# Substitutions in a minibinder against bacterial glutaredoxin

The target, a bacterial glutaredoxin: MPPVVIYTTAWCPYCIRAKQLLQRKGVDFQEIACDGKPELRAELARKAGSTTVPQIWIGETHVGGCDDLHALERAGKLDALLSA

The starting design, a minibinder of 93 residues: SEEEKKKIVLRMIKAAANGGDKEAIKKLLREFYKDFDGFDEEVIEALVDTFKKKAKDKEGIIKIAKDMAEDFFSDDIAEEVIKEAKIIIDLLQ

Here is the predicted structure of the unmutated complex.
Amino acid sequence: MPPVVIYTTAWCPYCIRAKQLLQRKGVDFQEIACDGKPELRAELARKAGSTTVPQIWIGETHVGGCDDLHALERAGKLDALLSA
Amino acid sequence: SEEEKKKIVLRMIKAAANGGDKEAIKKLLREFYKDFDGFDEEVIEALVDTFKKKAKDKEGIIKIAKDMAEDFFSDDIAEEVIKEAKIIIDLLQ
Repeated sequence: MPPVVIYTTAWCPYCIRAKQLLQRKGVDFQEIACDGKPELRAELARKAGSTTVPQIWIGETHVGGCDDLHALERAGKLDALLSA
Repeated sequence: SEEEKKKIVLRMIKAAANGGDKEAIKKLLREFYKDFDGFDEEVIEALVDTFKKKAKDKEGIIKIAKDMAEDFFSDDIAEEVIKEAKIIIDLLQ
């Protein structure tokens, strides 16, 4: 039920992998496409401490990137975070 | 290498300008992304679908080159890729 937001670019394979995991969980996430938009990359530096994509929030929790999302899944913690 | 990846991008632009055969594009995407961890068939198919959706006209094809170049190359190389992509599209009209 918490809102899920992911910042992406179209050609980033890690963004695709992250979205595929969220889709497998049945999450209706909001995608913010950063292609050609340096102001959105600057926003990531401010909010996430990094301009890299993907960057994922679940509710108020900054999960991080693709590896961080998959680590939560491997640890069995992602479903609980999505259900909070 | 960055130079090898540049050539692959330009080959994708040329293939798109010549009608964009799905299997030709898929082969080039496999080569471009061969070194990325976790790259699998689902990711490749998603990239192919994205390519075909964006490669509908000249401006779309140029935007693919721009977006890929900005993601994967230094600024100098990205400018070169974009310039070469525009030349390719102009020659194939």

The site comprises the target's loop residues Thr9, Ala10, Trp11, Asp35 and Gly36 and its helical residues Pro13, Tyr14, Ile16, Arg17, Lys19, Gln20 and Arg24. Helices 3 and 4 of the binder surround target Trp11 with Leu47, Thr50, Phe51, Ile64, Met68 and Phe72, while binder Tyr33, Phe36, Phe39 and Val43 cover target Pro13. All structures and binding outcomes here are computed, and none has been checked by experiment.

## Trial 1: Arginine in place of Thr50

Arginine in place of Thr50, in binder helix 3, is predicted to leave binding about the same. Threonine packs on target Trp11; arginine also reaches Ala10 and hydrogen-bonds to its backbone. Its positive charge lies near target Lys19, which may offset the gain. Thr50 stays.

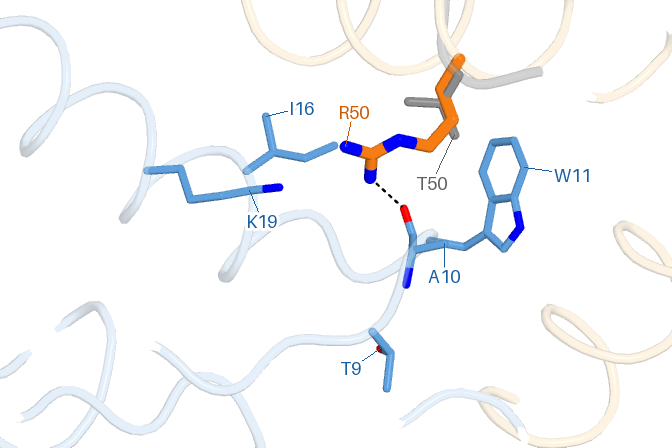
Arginine (orange) in place of binder Thr50 (gray), with target Thr9, Ala10, Trp11, Ile16 and Lys19 (blue). These views use one predicted model apiece and draw its polar contacts as dashes; only those that persist from model to model count as bonds in the text.

## Trial 2: Asparagine in place of Lys54

Asparagine in place of Lys54, also in helix 3, is expected to make little difference and is not adopted. The lysine only grazes target Ala10 and Trp11, so there is probably little to lose. Asparagine makes no lasting contact, although binder Glu70 gains a hydrogen bond to the backbone of target Gly36.

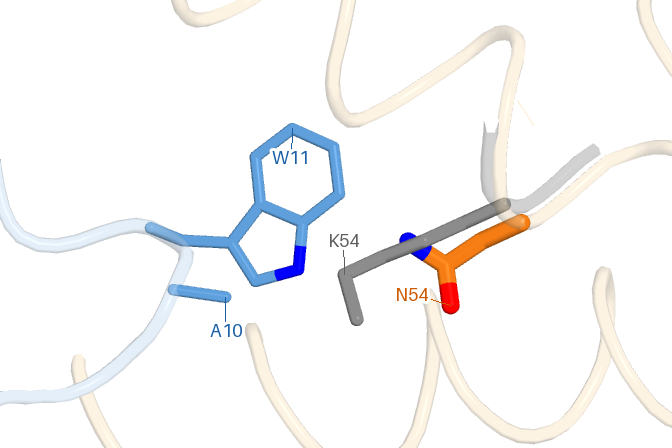
Asparagine in place of binder Lys54, with target Ala10 and Trp11.

## Trial 3: Glutamine in place of Asp71

With glutamine in place of Asp71, in helix 4, predicted binding is essentially unchanged. The aspartate packs against and hydrogen-bonds to target Thr9 and forms a salt bridge with Arg41, but sits near the similarly charged Asp35. Glutamine keeps the hydrogen bond and packs on target Cys12. Losing an attraction and a repulsion together may even out, and Asp71 stays.

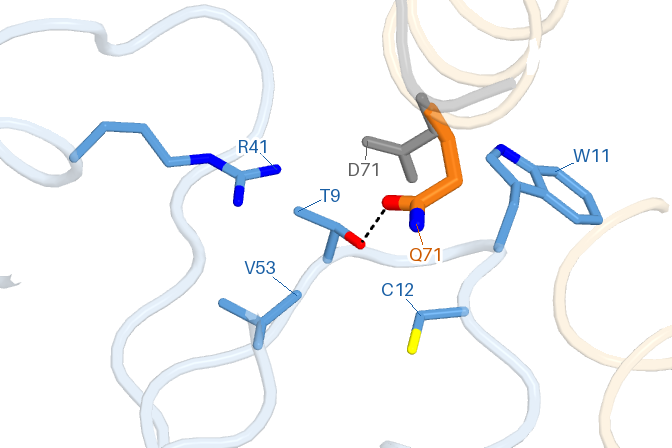
Glutamine in place of binder Asp71, with target Thr9, Trp11, Cys12, Arg41 and Val53.

## Trial 4: Arginine in place of Asp71

Arginine in place of Asp71 is predicted to weaken binding and is dropped. It only brushes target Thr9 and Cys12, with neither the hydrogen bond nor the salt bridge, and binder Val43 loses its packing on target Pro13. A long, positive side chain may fit poorly near target Arg41.

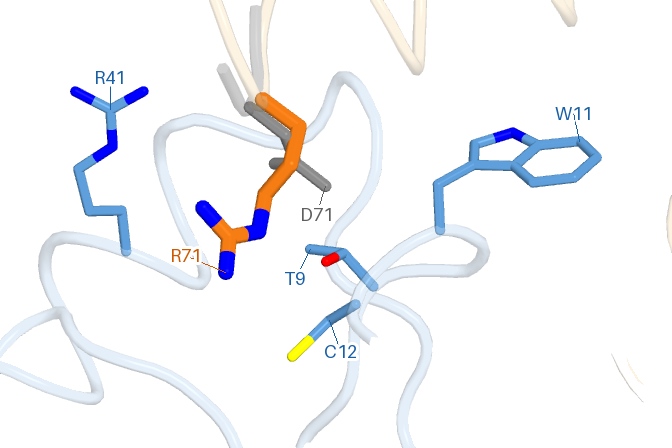
Arginine in place of binder Asp71, with target Thr9, Trp11, Cys12 and Arg41.

## Trial 5: Isoleucine in place of Lys54 and leucine in place of Asp67

Isoleucine in place of Lys54, together with leucine in place of Asp67 in helix 4, is predicted to impair binding severely. Beforehand, Lys54 is peripheral and Asp67 rests against target Asp35 despite their shared charge. The variant cannot be placed reliably on the target, so its contacts offer no explanation and neither substitution can be blamed alone. Both are discarded.

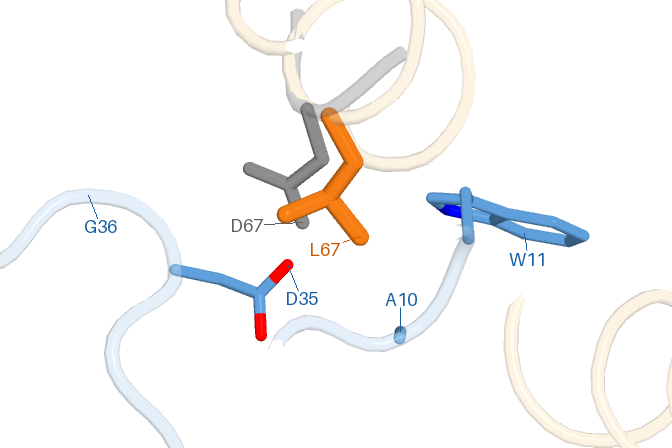
Leucine in place of binder Asp67, laid onto the earlier design's pose, with target Ala10, Trp11, Asp35 and Gly36.

## Trial 6: Histidine in place of Leu47 and arginine in place of Lys63

Histidine in place of Leu47 (helix 3) and arginine in place of Lys63 (helix 4) are together expected to hurt binding. Histidine retains leucine's packing on target Trp11 and Ile16, adding Pro13 and a hydrogen bond to the Trp11 backbone. However, binder Val43 stops packing on target Arg17, and Arg63 lacks the lysine's faint contact with target Asp35. A polar ring may suit this hydrophobic patch less well than leucine, but the two effects cannot be separated. Neither substitution is kept.

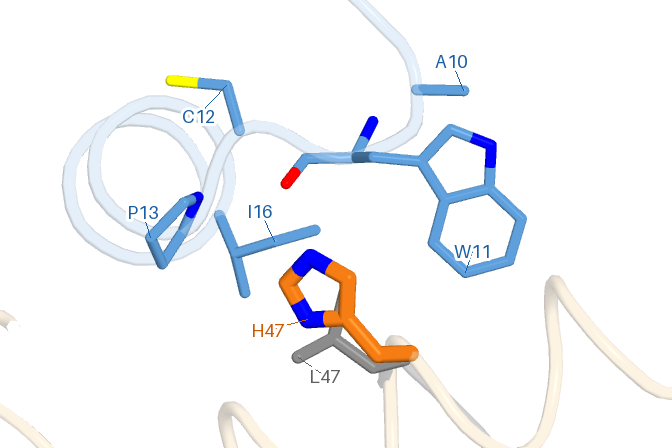
Histidine in place of binder Leu47, with target Ala10, Trp11, Cys12, Pro13 and Ile16.

## Trial 7: Aspartate in place of Glu42 and tyrosine in place of Phe72

Predicted binding holds steady with aspartate in place of Glu42 (helix 3) and tyrosine in place of Phe72 (helix 4). The shorter acid keeps a backbone hydrogen bond with target Gln20 but no longer packs on it. Tyrosine preserves the packing on target Trp11 and adds a hydrogen bond to its backbone, while binder Glu70 bonds to the backbone of target Gly36. The extra bonds bring no evident net gain, and the starting design remains the best design so far.

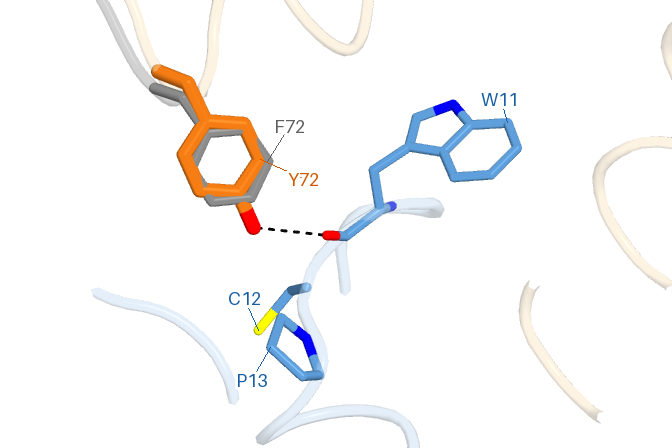
Tyrosine in place of binder Phe72, with target Trp11, Cys12 and Pro13.

## Trial 8: Glutamine in place of Phe39 and threonine in place of Asp71

Glutamine in place of Phe39, in a binder loop, combined with threonine in place of Asp71 is predicted to improve binding. Gln39 gives up the packing on target Pro13, and Thr71 just grazes target Thr9, without the aspartate's hydrogen bond or salt bridge. Meanwhile, binder Phe36 gains packing on target Arg17.

The loop may settle more favorably. Relief of repulsion from target Asp35 is unlikely to be the whole explanation, since glutamine at 71 also removes that charge without benefit. Neither substitution can be credited alone, and both enter the best design so far.

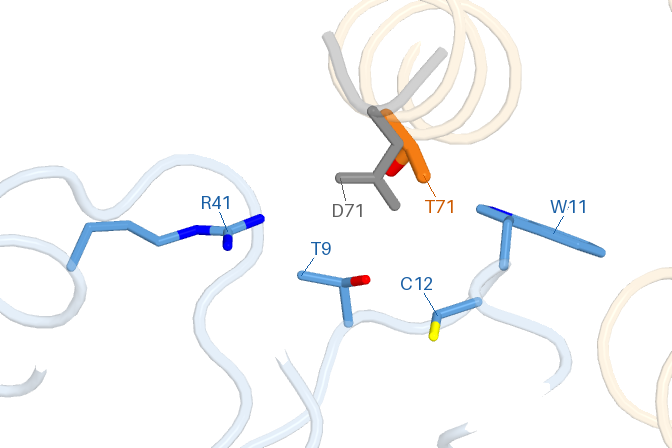
Threonine in place of binder Asp71, with target Thr9, Trp11, Cys12 and Arg41.

## Trial 9: Threonine in place of Val43

Threonine in place of Val43, in helix 3, is predicted to impair binding. Valine packs on target Pro13, Ile16 and Arg17, whereas threonine makes only glancing contact with Ile16, Arg17 and Gln20. The side chains are similar in shape, which suggests that a hydroxyl is unwelcome on this largely nonpolar surface. Val43 stays.

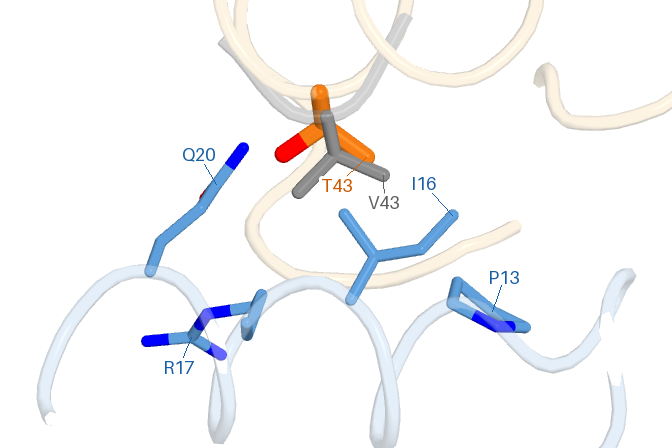
Threonine in place of binder Val43, with target Pro13, Ile16, Arg17 and Gln20.

## Trial 10: Lysine in place of Asp67

Lysine in place of Asp67 is expected to hurt binding greatly and is rejected. Like aspartate, it packs on target Asp35, and it removes the repulsion, though no salt bridge forms. These contacts do not explain the loss. Both variants lacking Asp67 fare very poorly, so the aspartate may have a role that its target contacts do not reveal.

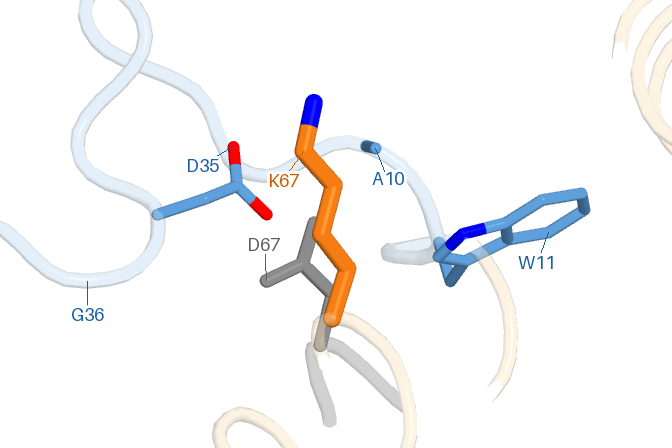
Lysine in place of binder Asp67, with target Ala10, Trp11, Asp35 and Gly36.

## Trial 11: Arginine in place of Thr50

Arginine in place of Thr50, now alongside Gln39 and Thr71, is predicted to strengthen binding and joins the best design so far. As in trial 1, it extends threonine's packing on target Trp11 to Ala10 and hydrogen-bonds to the Ala10 backbone, while lying near Lys19. That reach plausibly helps, but the same contacts gave no gain earlier. The benefit appears to depend on the rest of the binder.

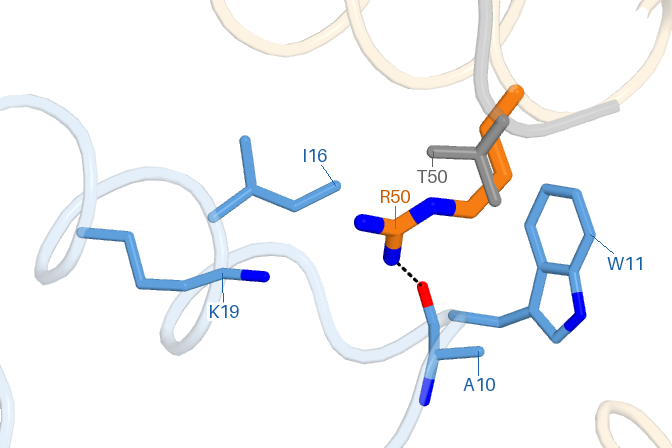
Arginine in place of binder Thr50, with target Ala10, Trp11, Ile16 and Lys19.

## Trial 12: Asparagine in place of Glu45

Asparagine in place of Glu45, in helix 3, has no appreciable predicted effect and is not carried forward. Neither side chain stays in contact with the target, which probably explains the tolerance. Binder Phe72 gains packing on target Pro13 without evident benefit.

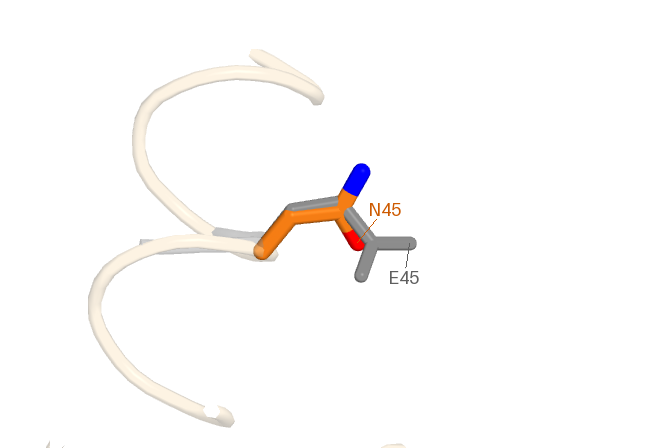
Asparagine in place of binder Glu45, with no target residue close enough to be drawn.

## Trial 13: Tryptophan in place of Tyr33

Tryptophan in place of Tyr33, in helix 2, is predicted to weaken binding. Tyrosine packs on target Pro13 and hydrogen-bonds to the backbone of Trp11. Tryptophan packs on both but loses the bond, suggesting that a larger ring cannot make up for a well-placed hydroxyl. Tyr33 stays.

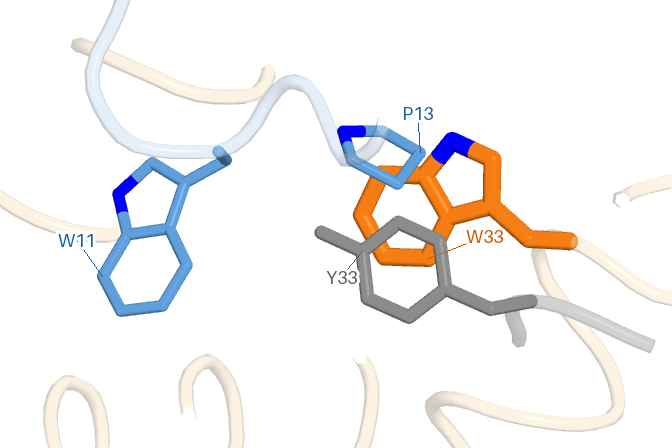
Tryptophan in place of binder Tyr33, with target Trp11 and Pro13.

## Trial 14: Arginine in place of Glu42

Arginine in place of Glu42 is expected neither to help nor to hurt, and is not adopted. In the best design so far, the glutamate packs on target Gln20 and forms a salt bridge with Arg24. Arginine loses both and brings a like charge near Arg24, but keeps the backbone hydrogen bond with Gln20. The salt bridge therefore seems to contribute little.

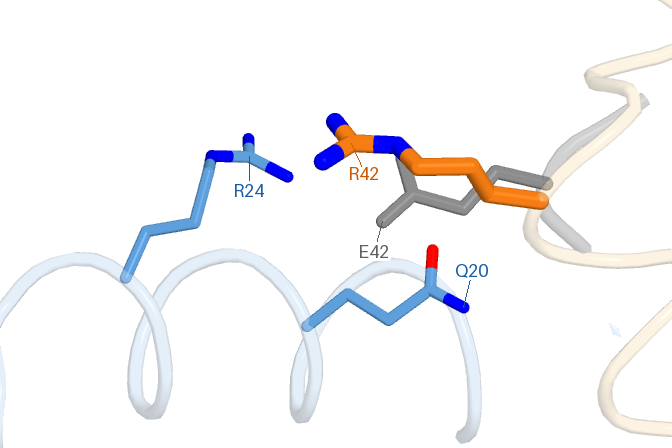
Arginine in place of binder Glu42, with target Gln20 and Arg24.

## Trial 15: Threonine in place of Val43 and arginine in place of Lys83

Pairing threonine in place of Val43 with arginine in place of Lys83, in helix 5, is predicted to impair binding. Threonine packs on target Pro13 and Ile16 but not Arg17. Binder Phe36 also loses Arg17, and Glu42 loses its salt bridge with target Arg24. Position 83 has no lasting target contact either way, so trial 9 points to threonine as the likelier cause. Both are dropped.

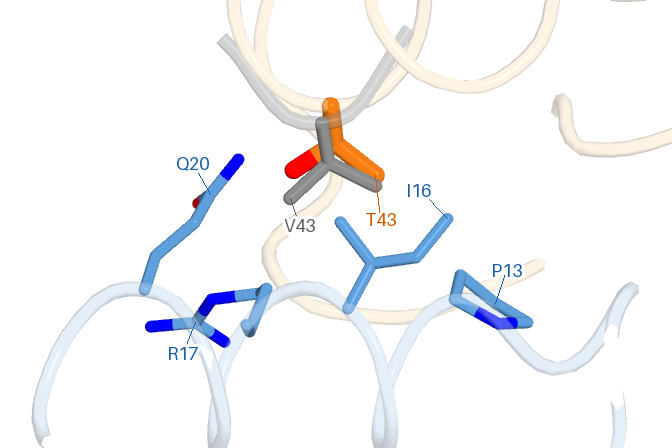
Threonine in place of binder Val43, with target Pro13, Ile16, Arg17 and Gln20.

## Trial 16: Valine in place of Ala46 and glutamate in place of Asp75

Valine in place of Ala46 (helix 3), with glutamate in place of Asp75 (helix 5), leaves predicted binding much as it was. Alanine by now only skims target Ile16 and Gln20, whereas valine packs on Ile16; position 75 remains out of steady contact. Binder Phe72 gains packing on target Pro13, but Glu42 loses its interactions with target Gln20 and Arg24. Gains and losses may cancel, and neither substitution is kept.

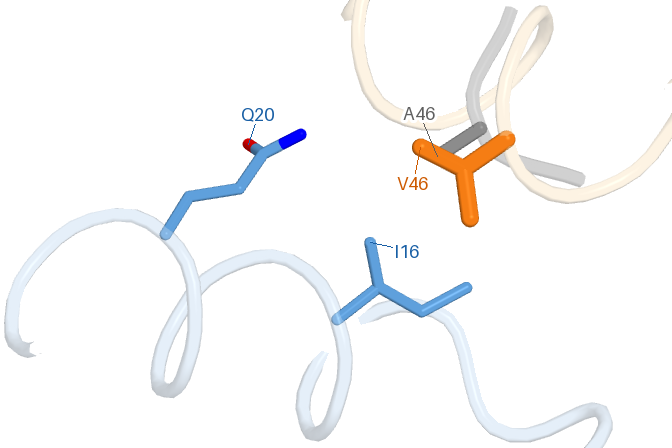
Valine in place of binder Ala46, with target Ile16 and Gln20.

## The final design

The best design overall comes from trial 11: SEEEKKKIVLRMIKAAANGGDKEAIKKLLREFYKDFDGQDEEVIEALVDRFKKKAKDKEGIIKIAKDMAETFFSDDIAEEVIKEAKIIIDLLQ

It carries glutamine in place of Phe39, arginine in place of Thr50 and threonine in place of Asp71, and is predicted to bind better than the starting design. Its interface is modelled with confidence and includes salt bridges from binder Asp37 and Asp40 to target Arg17.

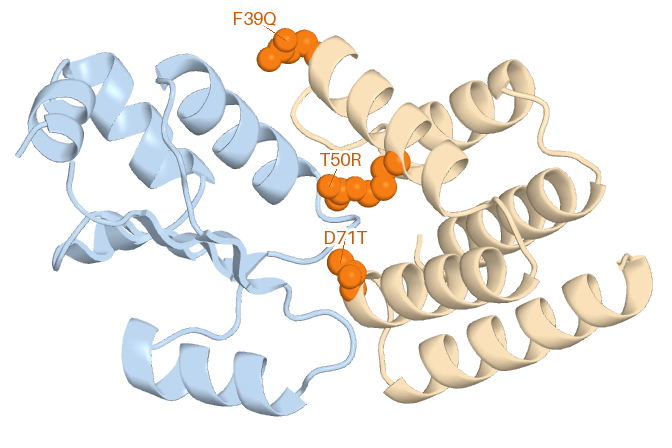
The whole final complex, with the target pale blue, the binder pale orange and the side chains that differ from the start as orange spheres.

## What the target wants from a binder

The predictions favor a hydrophobic enclosure for target Trp11, supplied by binder Leu47, Phe51, Ile64, Met68 and Phe72, although most of these positions were never varied. Along the target helix, they favor nonpolar Val43 against Pro13, Ile16 and Arg17, with aromatic Phe36 and acidic loop residues nearby. Tyr33 and Arg50 provide hydrogen bonds to the target backbone, with arginine helping only in the design that also has Gln39 and Thr71.

The predictions argue against threonine at binder position 43, tryptophan at 33, arginine at 71 and, less certainly, histidine at 47. They favor keeping Asp67 despite its proximity to target Asp35. Positions 42 and 45 appear tolerant, and an added hydrogen bond or a better charge match does not by itself ensure stronger predicted binding.